The target is a YCII-related domain-containing protein from Actinomycetota, possibly a single domain of it. Its site combines an acidic helical face, a largely hydrophobic patch of β-strands and the neighbouring loops.

Target sequence: MRYFFAVIANQQGEVLADHDEMTKIDAFNEKIEDAGQRVMAAGIASPDKAFTFDNRKGRNQRFSGQAINSEMFMAGFWVIEANNDTVAHALAAEASFACNRLIEVRPFLHQVINS

Starting nanobody (VHH): QVQLVESGGGLVQAGDSLRLSCAASGRTRGIVAMAWFRQAPGKEREFVAAIRWETGETYYADSVRGRFTISKDNAKNTVNLRMNSLKSEDTAIYYCAAVRPFLAVDPLKESGYLYWGQGTQVTVSS

In silico complex, binder last:
Amino acid sequence: MRYFFAVIANQQGEVLADHDEMTKIDAFNEKIEDAGQRVMAAGIASPDKAFTFDNRKGRNQRFSGQAINSEMFMAGFWVIEANNDTVAHALAAEASFACNRLIEVRPFLHQVINS
Amino acid sequence: QVQLVESGGGLVQAGDSLRLSCAASGRTRGIVAMAWFRQAPGKEREFVAAIRWETGETYYADSVRGRFTISKDNAKNTVNLRMNSLKSEDTAIYYCAAVRPFLAVDPLKESGYLYWGQGTQVTVSS
């Protein structure tokens, strides 16, 4: 089963990773790569690079910044392959410790990738 | 684990040019930046140049801007430093550095890099 791990960061001090965080993240990534649990992962730019498009019902609006008005933002993500929630949640705890950030875990709605 | 091996150092005269190379091996997928730092005897290691792997965006210390050029070779996982108009103050051990993490880091700081080569000596005599 596949899970989305959102790395959630606070703009007030969690924008850049420090050396300790980078070291732990690198080790965690090597572990899950070796275990076949990392489908994909990437860092994404901070909200100052974001644009929000709102074309619901043809509104044709564009805004600089993130869609949710919050100090929290998604700094990166993992796509994880795990047998069940127990395994996925254990991995999320490890990921949160490694990056020293919140990890929001959500399962994929469908197994489309397997078809 | 990423292993970095520098080459191309040597003894040259002031005004000469020199080309350094750094080859990355091991888990090179996911490298987001590579850089050159240098350390003269009795001094702190200082930033020289960096390149972002995906975009090719380059960064230079003010002391080398216009004289040094950093470039990459994606096919060989290699970063190069072409050093023109060398001066005696460029004498140092030159270190290659790399980083793989997927969160944002400062590419201009030594603390932004996890993997380091052994260094290659560049000596510029006047």

All structures and outcomes here are computational predictions, not measurements. Numbering runs sequentially along each chain, without an antibody scheme. Substitutions are always in the binder, and lie in CDR3 unless noted. Each candidate is built on and compared with the current lead, the best design so far.

## Candidate 1

In F102S+V105W, the original phenylalanine lies against target V7, I25, A42, G43, G76 and W78, with a backbone hydrogen bond to G43. The valine touches target M22.

The pair is expected to enhance affinity and becomes the current lead. Both new residues contact M22, and binder S111 gains a backbone hydrogen bond to target H19, while packing on target A17 and H19 is lost. Tryptophan may cover the methionine better, but neither substitution is tested alone.

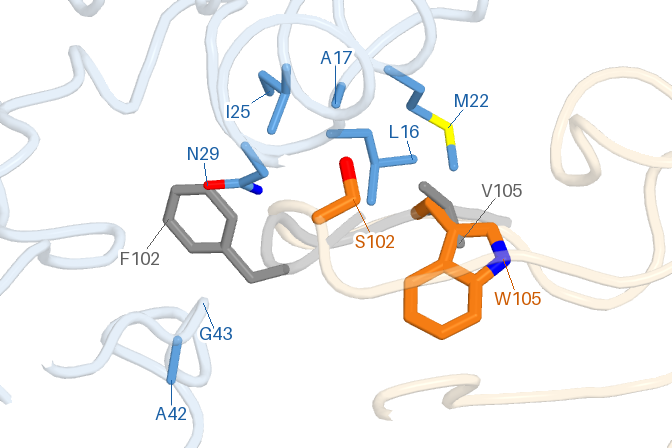
F102S+V105W near target M22, I25 and G43, with old side chains gray, new ones orange and target residues blue. Each close-up shows one of several predicted models, with close polar atoms joined by dashes; the description keeps to bonds found in a majority of the models.

## Candidate 2

P101T replaces a proline that only grazes target I25, N29 and R38.

It ranks higher and is carried forward. Threonine brushes the same residues plus target A41 and A42. Such faint contacts explain little; release from proline's backbone constraint may help the loop settle.

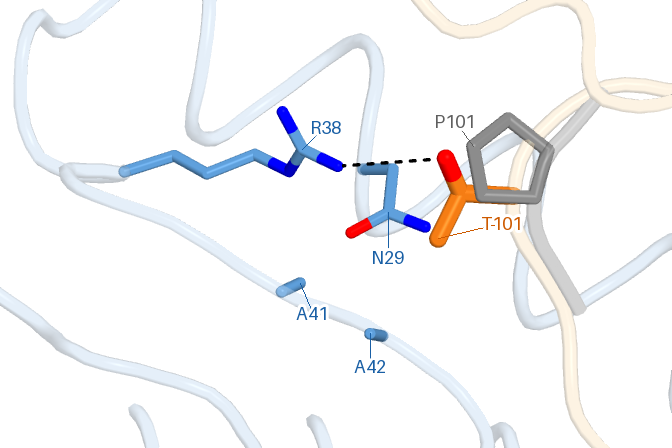
P101T beside target N29, R38, A41 and A42.

## Candidate 3

T101L+G112N+L114H changes that threonine, a glycine skimming target M22, and a leucine resting on target M22, T23 and D26.

The predicted loss is large, and the current lead stays. No reliable binding arrangement emerges, so contacts cannot tell us which substitution is responsible.

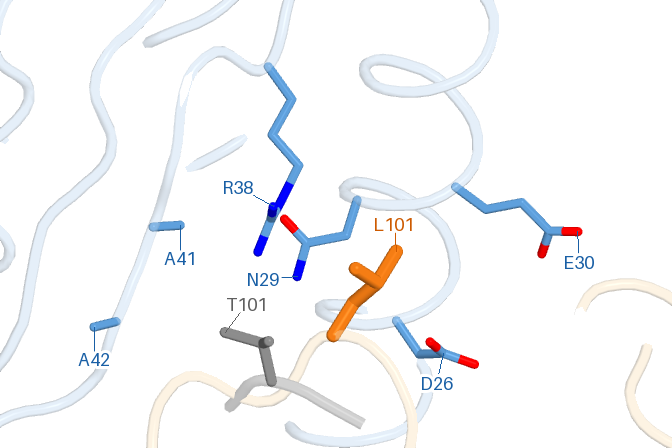
T101L with target D26, N29, R38 and A41.

## Candidate 4

In S102L+L114F, the serine touches target M22 and, in the current lead, pairs its backbone with target G43. The leucine lies along target M22, T23 and D26.

This candidate ranks far lower. L102 reaches target I25, A41, A42 and W78, while F114 meets target H19 and T23. Binder L103 trades target V7 and A75 for A17, and S111 loses its bond to H19. Bulk at 102 may displace L103, though F114 could also contribute.

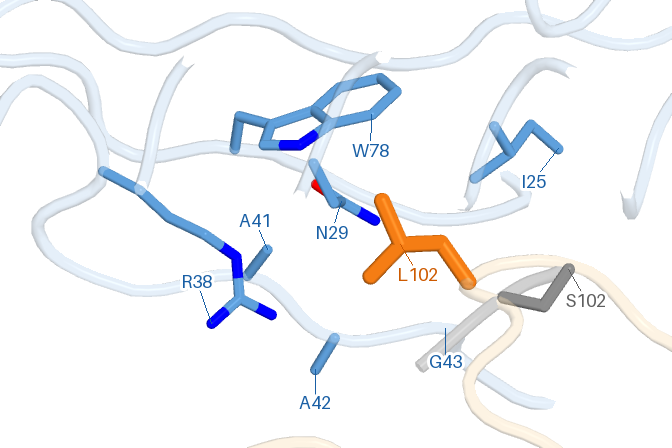
S102L among target I25, A41, A42 and W78.

## Candidate 5

L114I+Y115I alters the same leucine and a tyrosine that both leans on and hydrogen-bonds to target D26.

The pair is predicted to destabilize the complex greatly. I114 keeps the leucine's partners, but I115 scarcely reaches D26, and binder R100 switches a salt bridge from target E33 to E30. The missing tyrosine interactions are a plausible cause, although not isolated.

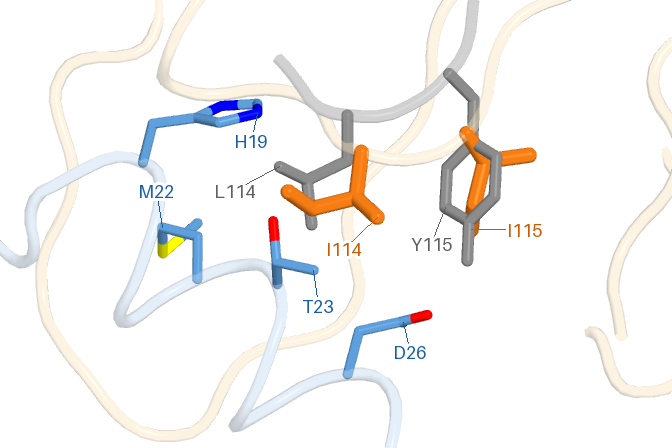
L114I+Y115I alongside target H19, M22, T23 and D26.

## Candidate 6

A104E replaces an alanine whose backbone hydrogen-bonds to that of target A17.

Predicted affinity is essentially unchanged, and the substitution is not kept. Glutamate preserves the bond and adds packing on target L16. An extra contact need not improve a design.

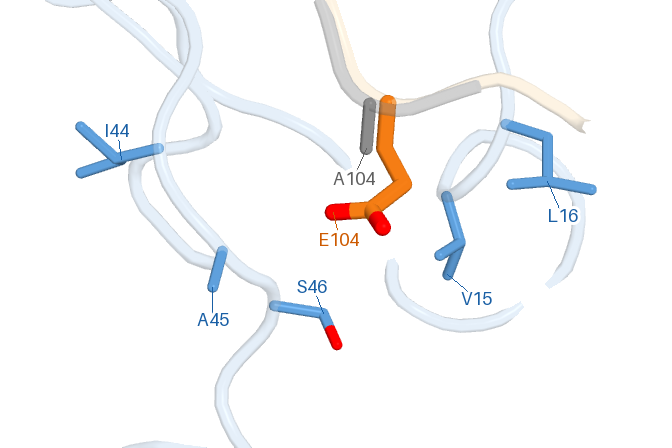
A104E near target L16, I44 and S46.

## Candidate 7

R100G+T101S+A104L changes an arginine salt-bridged to target D26 and E33, the lightly engaged threonine, and the alanine paired with target A17.

It ranks far worse. The binder shifts: S101 makes backbone hydrogen bonds to target D26 and N29, and L104 contacts target L16, A17, A75 and R101. Binder L103 moves from target V7 and A75 to A41, A42 and W78. The arginine's bridges and the bond from S102 to target G43 disappear, which probably outweighs the additions.

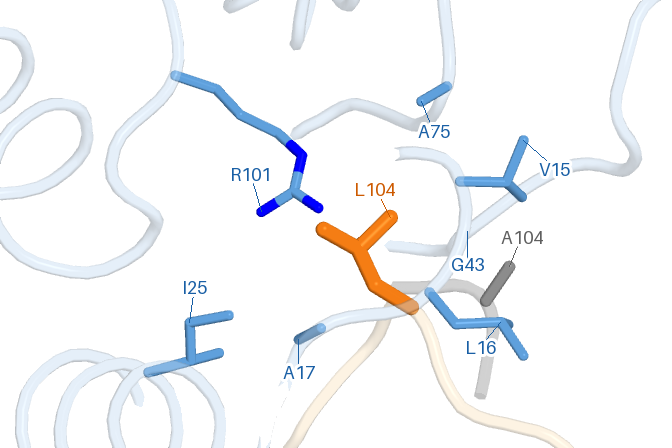
A104L with target L16, A17, A75 and R101.

## Candidate 8

E54L+S102F+W105V combines a change in CDR2, at a residue without a stable target contact, with two reversions. S102 and W105 both touch target M22, and S102 bonds to target G43.

Affinity is expected to fall sharply. F102 packs against target A41, A42, G43 and W78, and V105 still meets M22. However, binder L103 leaves target V7 and S111 loses target H19. This again suggests competition between 102 and 103, without excluding the other substitutions.

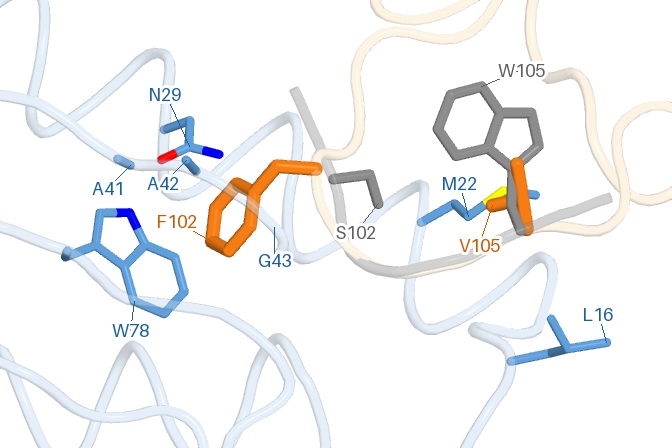
S102F+W105V near target M22, A42, G43 and W78.

## Candidate 9

L103F replaces a leucine nestled against target V7, I25, A75 and R101.

It ranks lower. The ring keeps V7 and I25 but exchanges the others for target A42, G43, G76, F77 and W78. Neighbouring binder residues gain contacts with target N29 and L16, while S111 loses its bond to target H19. The larger side chain probably fits only by rearranging the loop.

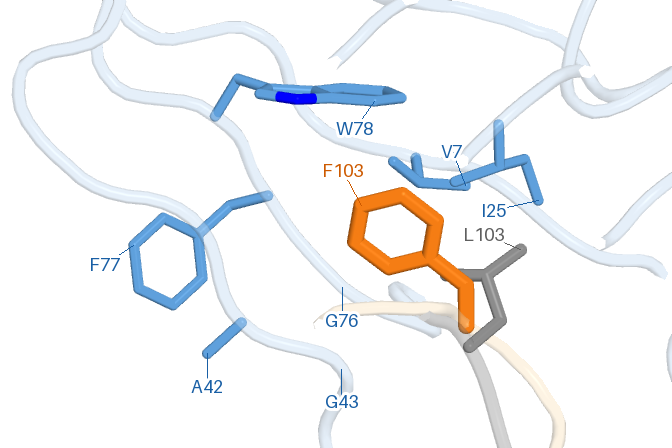
L103F among target V7, I25, G76, F77 and W78.

## Candidate 10

In G30S+A104E+P107L, neither G30 in CDR1 nor P107 has a persistent target contact, while A104 pairs with the backbone of target A17.

The result is a predicted gain, and all three substitutions enter the current lead. E104 keeps that pairing, touches target L16 and now hydrogen-bonds to the backbone of target S46. Binder R100 swaps target E33 for E30. Since A104E alone is neutral, S30 or L107 probably helps, perhaps through loop shape, as neither steadily contacts the target.

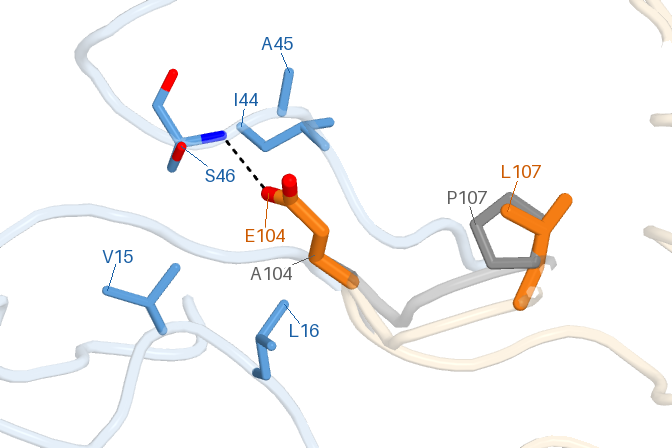
A104E+P107L with target L16, A45 and S46.

## Candidate 11

T101P+W105V reverts a threonine now resting on target A41 and the tryptophan on target M22.

It ranks much lower. Proline makes only glancing contacts, although valine retains M22. The backbone bonds from binder S102 and S111 to target G43 and H19 vanish, as does the bridge from binder R27 to target E30. A stiffer loop and a smaller hydrophobic surface may both contribute.

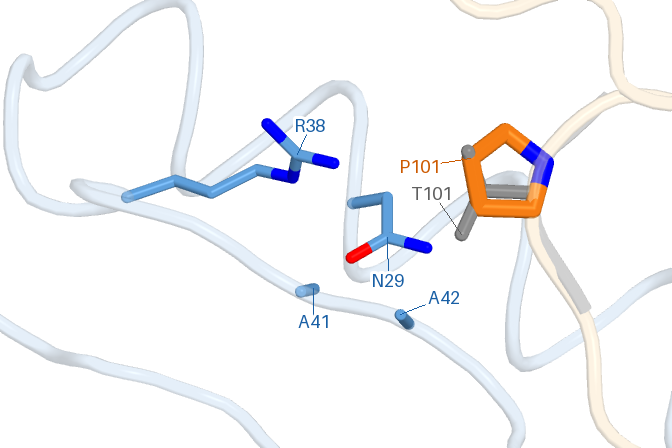
T101P beside target N29, R38, A41 and A42.

## Candidate 12

S102W+S111T changes two serines that make backbone hydrogen bonds, to target G43 and H19 respectively.

A large predicted loss follows. W102 keeps its bond and spreads over target V7, A41, A42, G43, G76 and W78, while T111 merely packs against H19. Binder L103 loses V7, and E104 loses target S46. Leucine, phenylalanine and tryptophan at 102 all accompany L103 leaving V7, which suggests crowding, though each comes with other substitutions.

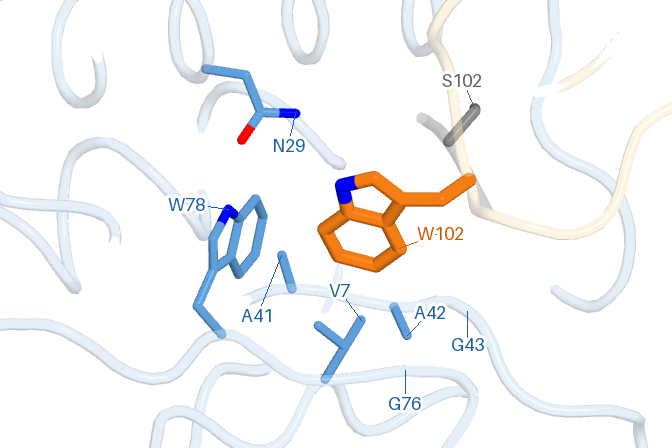
S102W among target V7, A42, G43 and W78.

## Candidate 13

V32I+T101P+E104Q alters a CDR1 valine with no lasting target contact, the threonine on target A41, and the glutamate engaging target L16, A17 and S46.

The combination is expected to reduce affinity. Q104 reproduces the glutamate's contacts and I32 stays uninvolved, whereas P101 loses A41. Proline is the likeliest cause, given candidate 2.

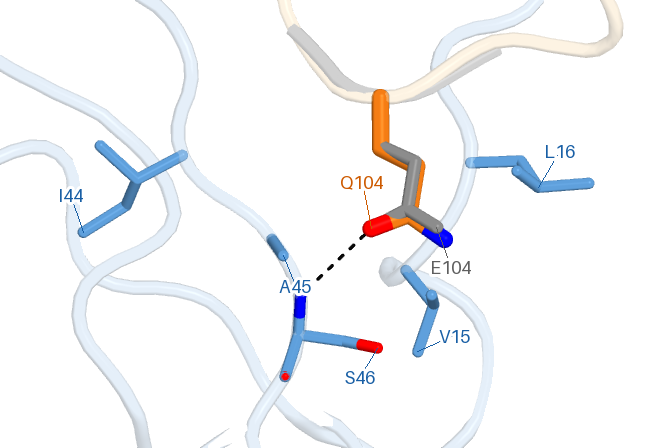
E104Q near target L16, A45 and S46.

## Candidate 14

In R100W+D106G+S111D, the arginine bridges to target D26 and E30, the aspartate has no regular target partner, and the serine bonds to target H19.

This candidate ranks far worse, and its placement on the target is too uncertain to read contacts. Removing a positive charge beside an acidic helix is one possible explanation.

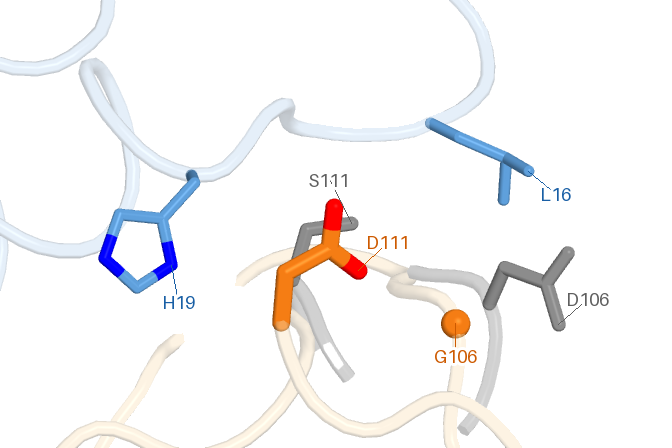
D106G+S111D with target L16 and H19.

## Candidate 15

R100I changes only the arginine that pairs with target D26 and E30.

It is predicted to destabilize the complex severely. Isoleucine touches D26 but cannot form salt bridges. Binder R27 turns to D26, giving up its bridges to target E30 and D34. This single substitution suggests that hydrophobic packing cannot replace charge pairing at 100.

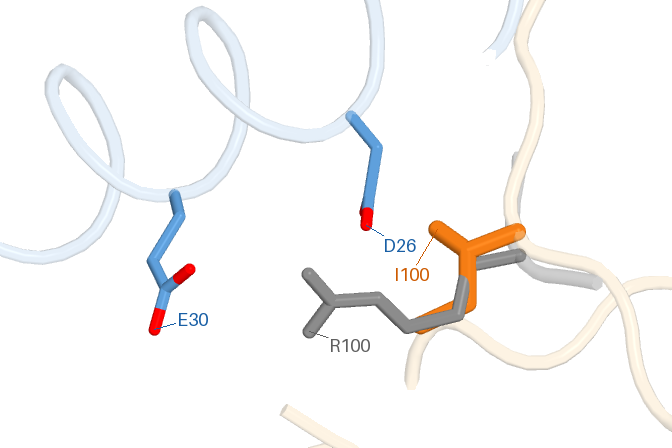
R100I beside target D26 and E30.

## Candidate 16

R27H+W105L+G112V replaces a CDR1 arginine bridging to target E30, E33 and D34, the tryptophan on target M22, and the glycine at that methionine's edge.

The expected reduction in affinity is large. L105 and V112 both contact M22, but H27 only brushes E30 and D34, and binder L114 loses target T23. Histidine is shorter and mostly uncharged, so the lost bridges are a likely, though unproven, cause.

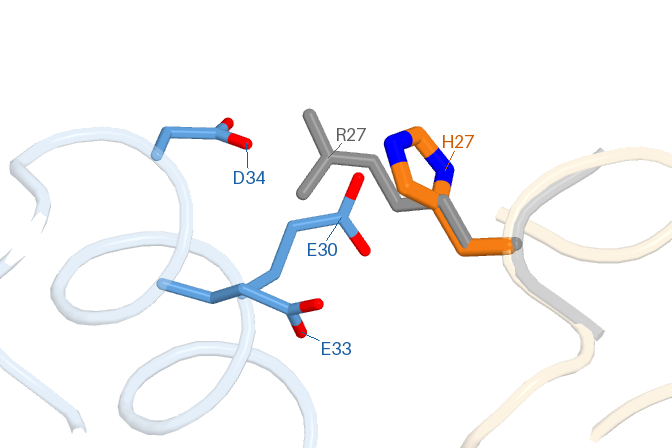
R27H beside target E30, E33 and D34.

## Candidate 17

L103T+Y115W changes the leucine against target V7, I25, A75 and R101, and the tyrosine bonded to target D26.

It ranks far below the current lead. T103 only skims target A17, G43 and R101, and W115 hardly meets D26. Threonine is probably too small and polar for this patch, and tryptophan lacks tyrosine's hydroxyl; their effects cannot be separated.

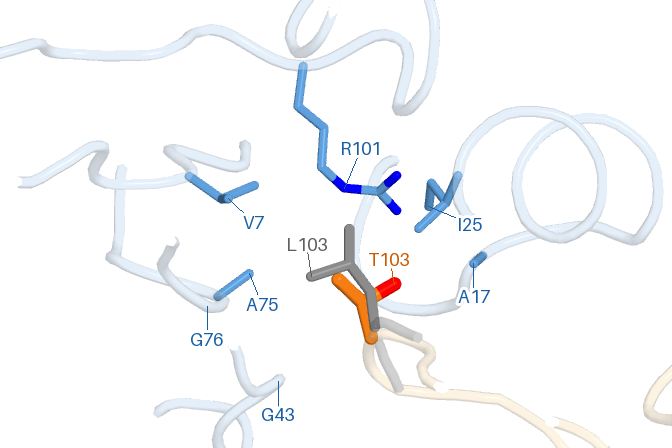
L103T among target V7, I25, A75 and R101.

## What the predictions favor

The best design is candidate 10, which carries G30S+P101T+F102S+A104E+V105W+P107L and ranks far higher than the starting nanobody.

Final sequence: QVQLVESGGGLVQAGDSLRLSCAASGRTRSIVAMAWFRQAPGKEREFVAAIRWETGETYYADSVRGRFTISKDNAKNTVNLRMNSLKSEDTAIYYCAAVRTSLEWDLLKESGYLYWGQGTQVTVSS

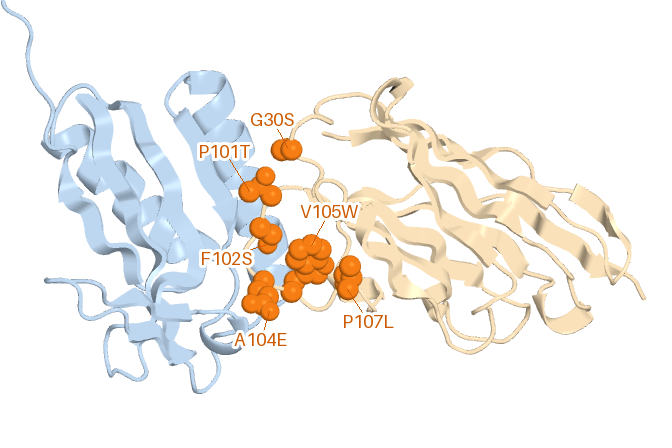
The final complex, with the target pale blue, the binder pale orange and side chains that differ from the start as orange spheres.

Against the target's acidic D26, E30, E33 and D34, the predictions favor arginines at binder positions 27 and 100 and a hydrogen-bonding tyrosine at 115. Nearby, hydrophobic W105 and L114 cover target M22. On the strands, they favor leucine at 103, with a small residue at 102 that appears to leave it room, and threonine over proline at 101.

Backbone hydrogen bonds link binder Q1, S102, E104 and S111 to target E30, G43, A17 and H19 respectively, and position 104 accepts either alanine or glutamate. Single substitutions argue against isoleucine at 100, proline at 101 and phenylalanine at 103. Combined substitutions suggest, less firmly, avoiding bulk at 102, a small polar residue at 103, and the loss of R27, W105 or Y115.